The binder in this study, a nanobody, covers a largely helical face of an integrase SAM-like N-terminal domain-containing protein from Acidobacteriota. Exposed methionine, leucine, alanine and tryptophan side chains make up much of that surface. All structures here are models, and every effect on binding comes from calculation rather than measurement.

Target sequence, possibly one domain of the protein: MPGQKLVEYLMPFLLHLAASGLTKKTIQKRVDNVWVLRAEIIRKFQETPRLRKKSVTEIINALLENDGPLLYHSDSEEQQRSFESTCRKLRRHLTDSSARPESTH

Starting nanobody: QVQLQESGGGLVEAGGSLRLSCLGSGLVSSILITGWFRQAPGKEREFVASIITSSGSTNYADSVKGRFTISRDNAKNTVYLQMSSLKPEDTAVYYCAGLSRSGDLVWGQGTQVTVSS

Modelled complex:
Amino acid sequence: MPGQKLVEYLMPFLLHLAASGLTKKTIQKRVDNVWVLRAEIIRKFQETPRLRKKSVTEIINALLENDGPLLYHSDSEEQQRSFESTCRKLRRHLTDSSARPESTH
Amino acid sequence: QVQLQESGGGLVEAGGSLRLSCLGSGLVSSILITGWFRQAPGKEREFVASIITSSGSTNYADSVKGRFTISRDNAKNTVYLQMSSLKPEDTAVYYCAGLSRSGDLVWGQGTQVTVSS
């Protein structure tokens, strides 16, 4: 059951991007890359049914270890680099959630 | 094709209340989550509140918990931000944003909220 759970899992990062000081165009590019990641995860479930036994967290962490999956049939190294940059930011966000500044204890 | 339009901003005294509206038009049924953000002069844009369309689940920044309430009126395609106990530090341009099923992040134009002491 990956589609709905993927959206809910990725939503905090998407909101984090929206709150950044980046331009709206740059934010949209990062959001687009997150949707590409979601599509790649769904494709991997279709290709490797065994992955359905793993949690969404396990799948995402594994894919992010190497700055995200290689995009099949990409015509642009720029697209791949942009995608990997977003994947690195997502990994950092998921890792830093325990290190966020505390407003209350 | 989703468009968002904020309204309801204005000048209000500290301790007062104000309700912002985010009216959606176009393919509004495709919006998965709507959020309110704000940006004061010289500061980074910050998250205020969000609501997930399918579940109605809400989330709030710590700085506004207990004072602000986000809600959605599906019949009017409108997301509201009810602001109470307003403080001068709430002064900012408030933006709504929606994330669609197609992956588009759509922003409104912003509405100014000014809280005088």

Numbering runs sequentially along each chain, not by an antibody scheme. At the start, binder I33, F37, S50 and L99 cover the target's M11–A19 stretch, with L105 and W107 against target A18. Binder L32 and L99 meet target W35, and the CDR3 backbone hydrogen-bonds to target Q28. Mutations always refer to the binder, and each round is compared with the working design, the best so far.

## Round 1: position 32

L32W, in CDR1, is computed to be unfavorable. The leucine rests against target W35. A tryptophan could in principle stack there, but the variant cannot be placed reliably on the target, so its contacts are unknown.

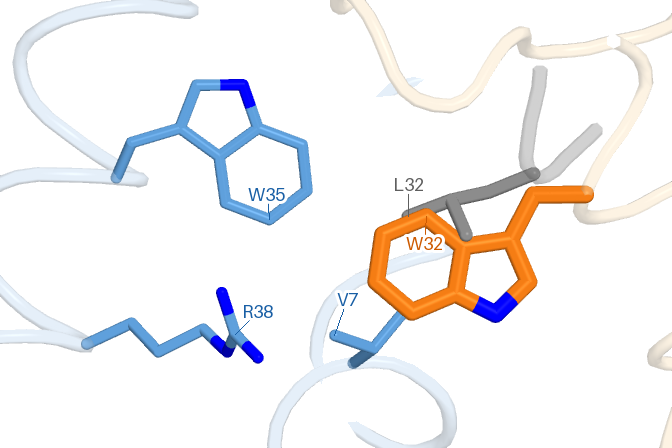
L32W beside target V7, W35 and R38, with the old side chain in gray, the new one in orange and target residues in blue. In every panel, a dashed line is a polar contact in that particular model; the text counts only contacts that most of the models share.

## Round 2: positions 28, 52 and 103

Together, V28I, I52V and G103A come out unfavorable in the calculation. Binder V28 and I52 have no consistent contacts to lose, while the G103 backbone bonds to target Q28. The changes are small, yet the binding mode becomes uncertain, with no identifiable culprit.

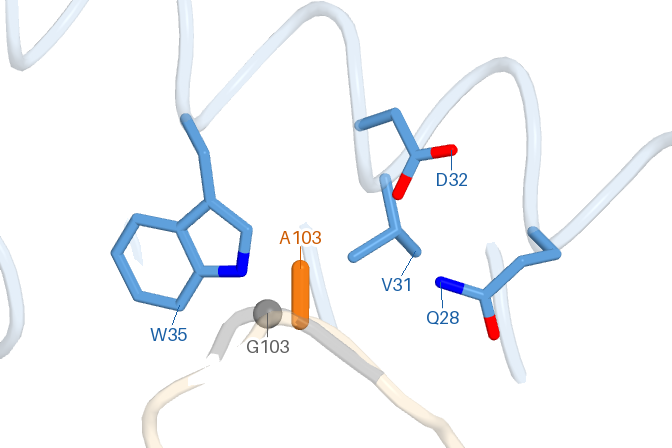
G103A with target Q28, V31, D32 and W35.

## Round 3: positions 50 and 104

The computed effect of S50D with D104N is unfavorable. Binder S50, in CDR2, lies against target L15, while D104 only grazes target Q28. No dependable complex emerges. Burying a carboxylate against leucine could be costly, though the pair is not separated.

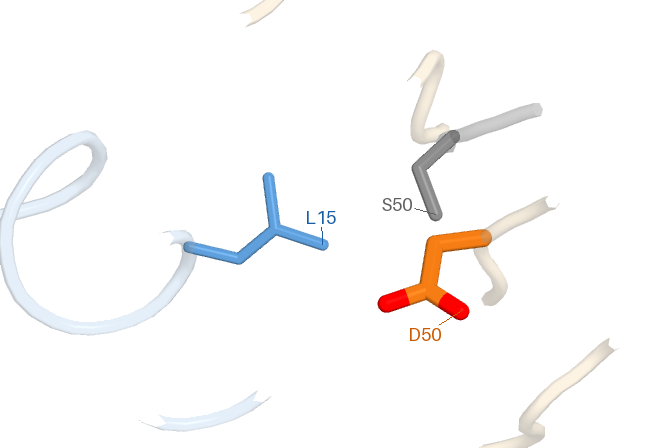
S50D next to target L15.

## Round 4: position 103

G103F is computed to be unfavorable. The glycine's backbone bonds to target Q28, and with phenylalanine the placement of the nanobody is unresolved. A large ring may be hard to fit where the loop runs so close to the target.

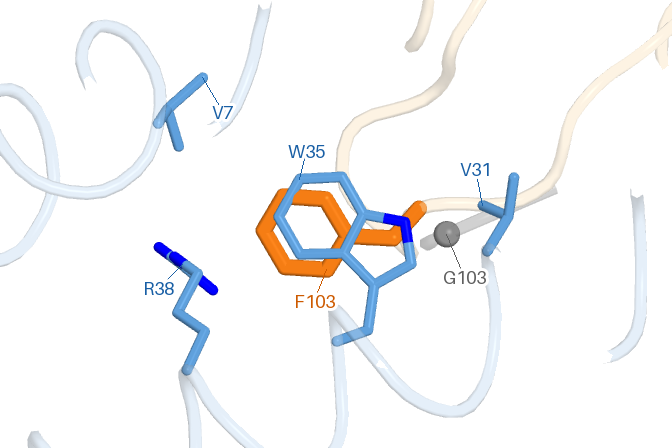
G103F, laid onto the earlier design's pose, with target V7, V31, W35 and R38.

## Round 5: positions 53, 55 and 100

For T53P, S55G and S100N, the calculation is unfavorable. Binder T53 and S55 make no regular contact, and S100 only brushes target W35. Proline and glycine can reshape a loop, but no trustworthy model of the complex is available to explain the result.

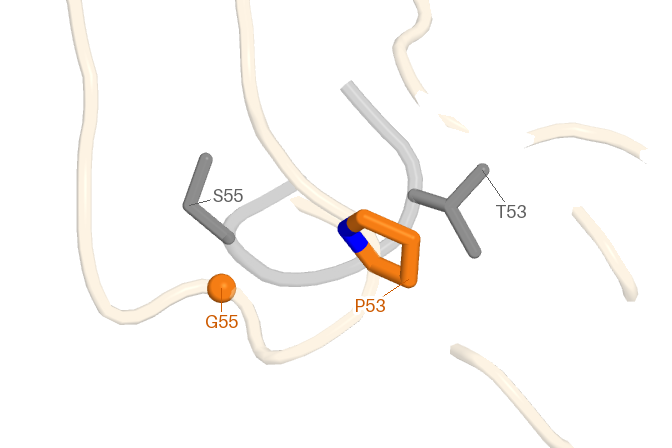
S55G and T53P, with no target residue near enough to draw.

## Round 6: positions 103 and 104

G103K plus D104Q is computed to be unfavorable. Both positions face target Q28, and the variant has no well-defined orientation. As with phenylalanine, a long side chain at 103 may crowd the loop, although the accompanying mutation clouds that inference.

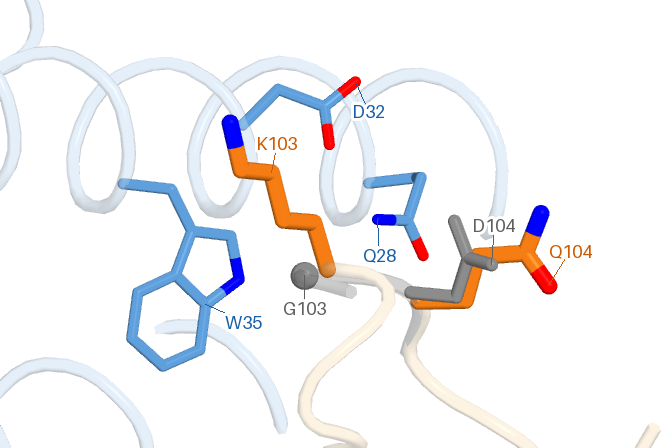
G103K and D104Q with target Q28, D32 and W35.

## Round 7: positions 102 and 105

S102R and L105W, both in CDR3, are computed to be strongly favorable. Leucine at 105 touches target A18 and bonds to Q28 through its backbone. Tryptophan gives up that bond but spreads across target L14, L15 and A18, a nonpolar patch suited to a broad ring. Binder R102 only skims target W35, which the serine did not steadily reach.

Binder D104 now hydrogen-bonds to target Q28, while binder I33, L99 and W107 lose touch with target L15, M11 and K24, respectively. The tryptophan is the likelier source of the gain, though it is not tested alone. Both mutations enter the working design.

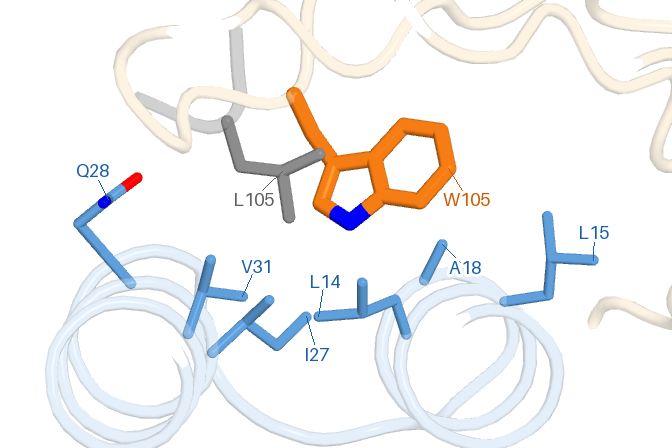
L105W among target L14, L15, A18, I27, Q28 and V31.

## Round 8: positions 33, 52 and 54

I33L, I52W and S54R give a strongly unfavorable computed result. Position 33 keeps its contact with target M11. In the working design, binder I52 now lies against target E8 and M11, and tryptophan extends this to V7. However, R54 loses the serine's hydrogen bond to target Q4, and binder S55 loses its bond to E8.

Binder L32 also leaves target W35, and L99 trades target L14 for M11. Despite new CDR3 contacts, the extra bulk in CDR2 seems to unsettle the fit.

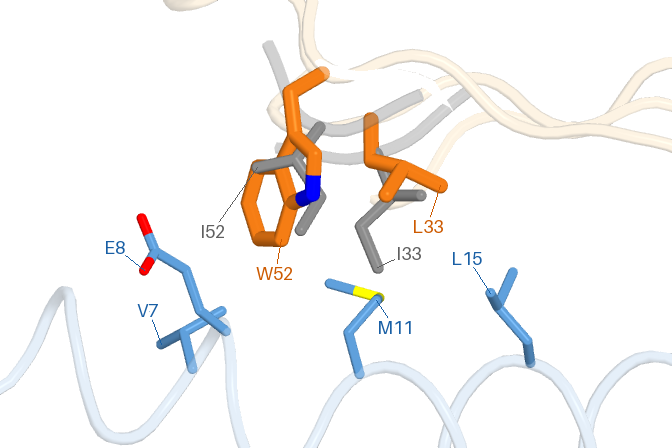
I52W and I33L with target V7, E8, M11 and L15.

## Round 9: positions 50, 54 and 101

Combining S50F, S54L and R101S is computed to be very unfavorable. The original residues supply a contact with target L15, a hydrogen bond to Q4 and a backbone bond to W35, respectively. The variant's placement is unreliable. Phenylalanine may be too large for position 50, and leucine has no hydroxyl to offer Q4.

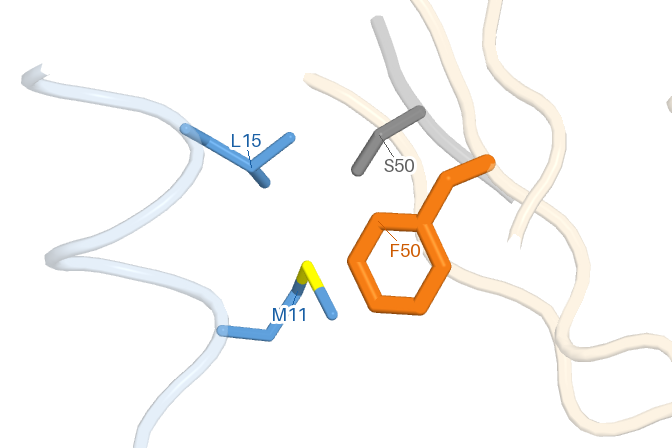
S50F beside target M11 and L15.

## Round 10: positions 52, 99 and 104

The calculation rates I52F, L99V and D104S as strongly unfavorable. Binder I52 meets target E8 and M11, L99 bridges L14 and W35, and D104 bonds to Q28. No credible arrangement is found for the variant. Valine might fall short of that bridge, or phenylalanine might crowd CDR2.

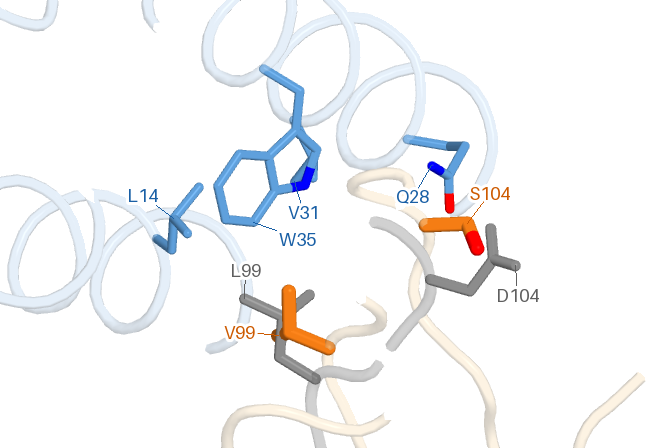
L99V and D104S with target L14, Q28, V31 and W35.

## Round 11: positions 52 and 105

I52L with the reversion W105L is computed to be unfavorable. Position 52 keeps its contacts with target E8 and M11. Leucine at 105 regains the backbone bond to target Q28 but surrenders the tryptophan's coverage of L14, L15 and A18. Binder W107 recovers target K24, while the side of the interface bonds from binder S55 and D104 to E8 and Q28 is lost. This supports a role for the tryptophan without isolating it.

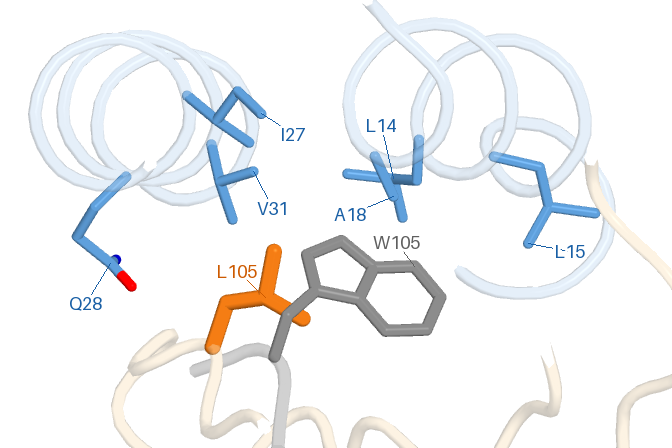
W105L with target L14, L15, A18, I27, Q28 and V31.

## Round 12: position 59

On its own, N59R is computed to be favorable. The asparagine makes no lasting contact, whereas arginine reaches target M11 and P12. The benefit probably comes from its long aliphatic stem lying along these nonpolar residues, since no salt bridge appears. R59 is carried forward.

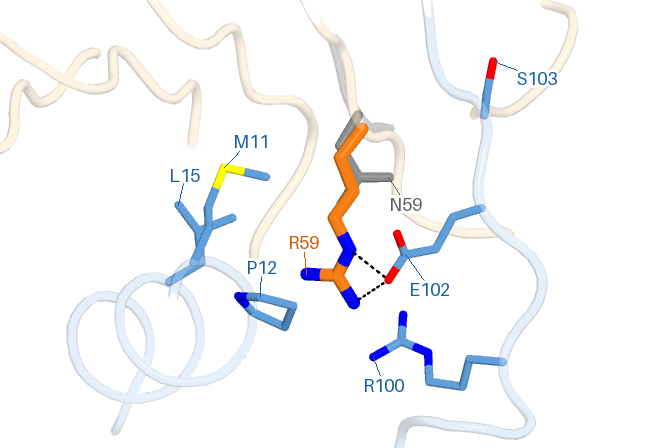
N59R with target M11, P12, L15, R100, E102 and S103.

## Round 13: positions 32 and 34

L32W paired with T34V, both in CDR1, is strongly unfavorable by computation. Tryptophan keeps the leucine's contact with target W35 and adds V7 and R38, while position 34 stays out of contact. Binder R45 gains a bond to the backbone of target S20, but binder I33 loses target V7 and the R101 backbone loses its bond to W35. The larger ring may displace its neighbors in this setting.

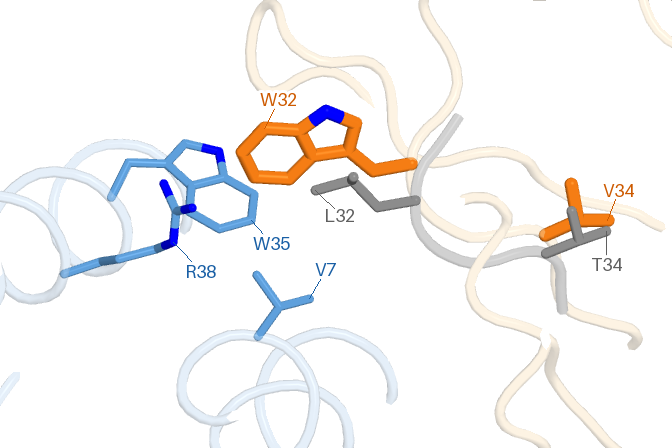
L32W and T34V with target V7, W35 and R38.

## Round 14: positions 57, 58 and 101

S57Y, T58L and R101W are computed to be neutral overall. Binder Y57 turns a glancing contact with target E8 into packing against E8, M11 and T104, and L58 settles more firmly on the target's terminal H105. W101 preserves the backbone bond to target W35.

Binder S55 trades its hydrogen bond with target E8 for contact with Q4, and R59 loses M11. Gains and losses may cancel, and the working design stands.

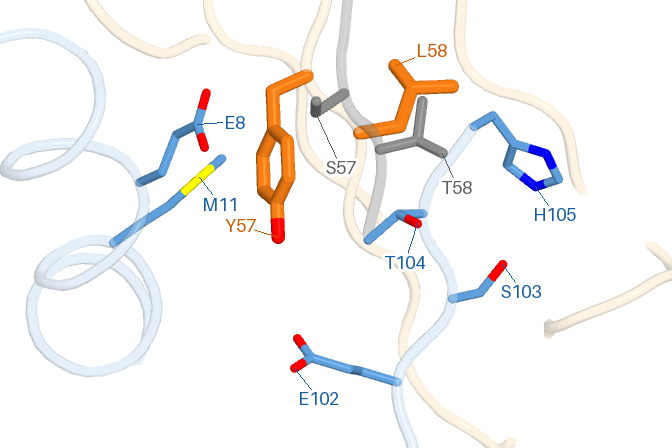
S57Y and T58L with target E8, M11, E102, S103, T104 and H105.

## Round 15: positions 34, 52 and 104

The set T34V, I52A and D104Q is computed to be favorable. Position 34 remains off the target. Alanine at 52 keeps target E8 but releases M11, and Q104 only grazes target Q28, to which the aspartate was bonded. Binder L32 gains target V7.

The contacts do not readily explain the improvement, although a smaller residue at 52 might let CDR2 settle better. All three mutations join the working design.

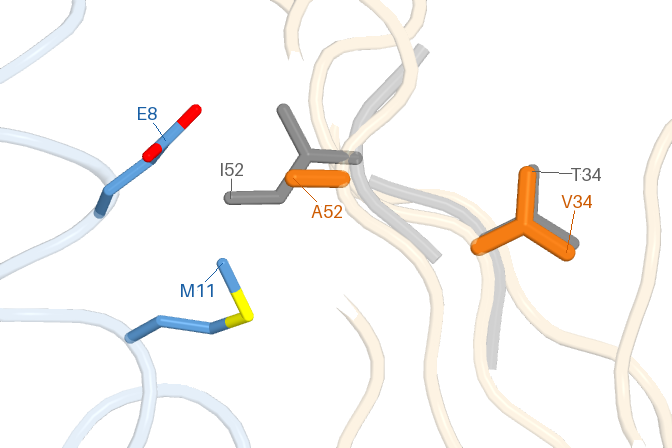
I52A and T34V with target E8 and M11.

## Round 16: position 32

L32W on this background is computed to be neutral. Tryptophan adds target Q4 and R38 to the leucine's V7 and W35, and binder Y60 meets target H105. This variant differs from that of round 13 only by A52 and Q104, so tolerance of the ring appears to depend on the rest of the binder. Leucine stays.

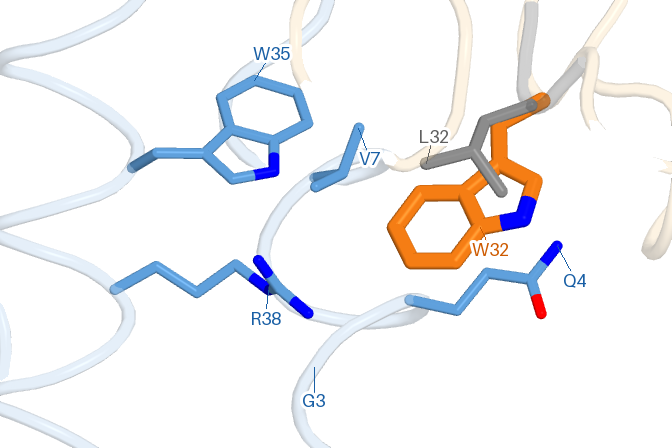
L32W with target G3, Q4, V7, W35 and R38.

## Round 17: position 100

S100N makes no appreciable computed difference. Serine and asparagine both just brush target W35, suggesting that either small polar residue suits this peripheral CDR3 position. Serine is retained.

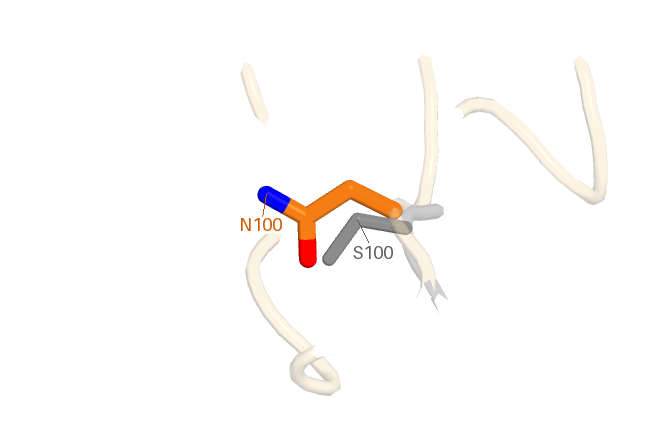
S100N, with no target residue within drawing range.

## Round 18: position 103

Computationally, G103A is neutral. Alanine preserves the backbone bond to target Q28, and its methyl group meets V31 and W35. There is evidently room for a methyl in this background, but filling it brings no predicted gain, so glycine remains.

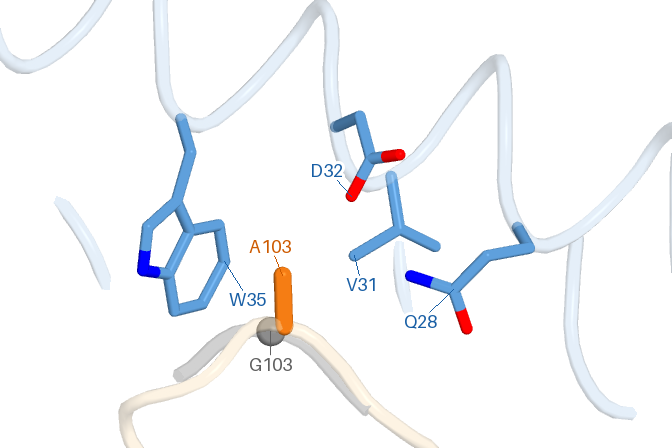
G103A against target Q28, V31, D32 and W35.

## Round 19: positions 32 and 100

L32W and S100N together are computed to be neutral, as each is separately on this background. Binder W32 again widens the leucine's footprint to target Q4, V7, W35 and R38, while N100 stays at the fringe of W35. Neither is adopted.

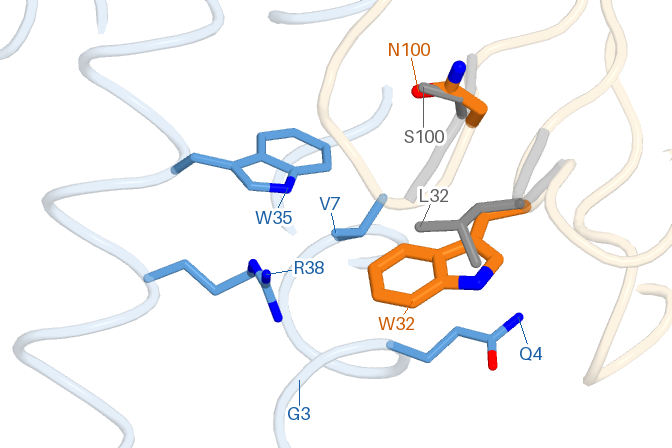
L32W and S100N with target G3, Q4, V7, W35 and R38.

## The resulting design

The best design comes from round 15 and carries T34V, I52A, N59R, S102R, D104Q and L105W. Its predicted binding is far more favorable than that of the starting nanobody, though the modelled interface is only moderately confident.

Final sequence: QVQLQESGGGLVEAGGSLRLSCLGSGLVSSILIVGWFRQAPGKEREFVASIATSSGSTRYADSVKGRFTISRDNAKNTVYLQMSSLKPEDTAVYYCAGLSRRGQWVWGQGTQVTVSS

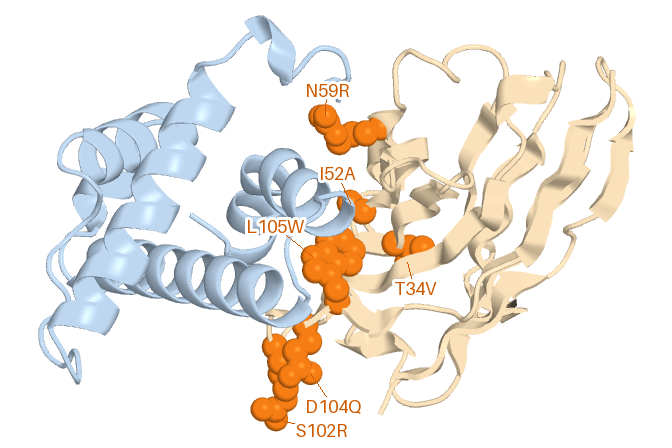
The final complex, with the target in pale blue, the binder in pale orange and side chains that differ from the start as orange spheres.

## What this target wants

The predictions favor nonpolar coverage of the target's M11–A19 stretch. A broad aromatic at binder 105 spans L14, L15 and A18, supported by framework F37, F47 and W107. Binder I33 and a long side chain at 59 cover target M11, with R59 also reaching P12. Leucines at binder 32 and 99 suffice for target W35.

Around this core, the models favor small residues in CDR2: serine at 50 against target L15, alanine at 52, and serines at 54 and 55 bonding to target Q4 and E8. Backbone bonds from binder 101 and 103 to target W35 and Q28 hold CDR3, with glycine or alanine acceptable at 103 in the final background.

The predictions argue against large side chains at 103 and, on evidence from combined mutations only, against charge or bulk at 50 and aromatics at 52. Extra contact alone is no reason to enlarge a residue: tryptophan at 32 can touch more of the target, yet never improves predicted binding.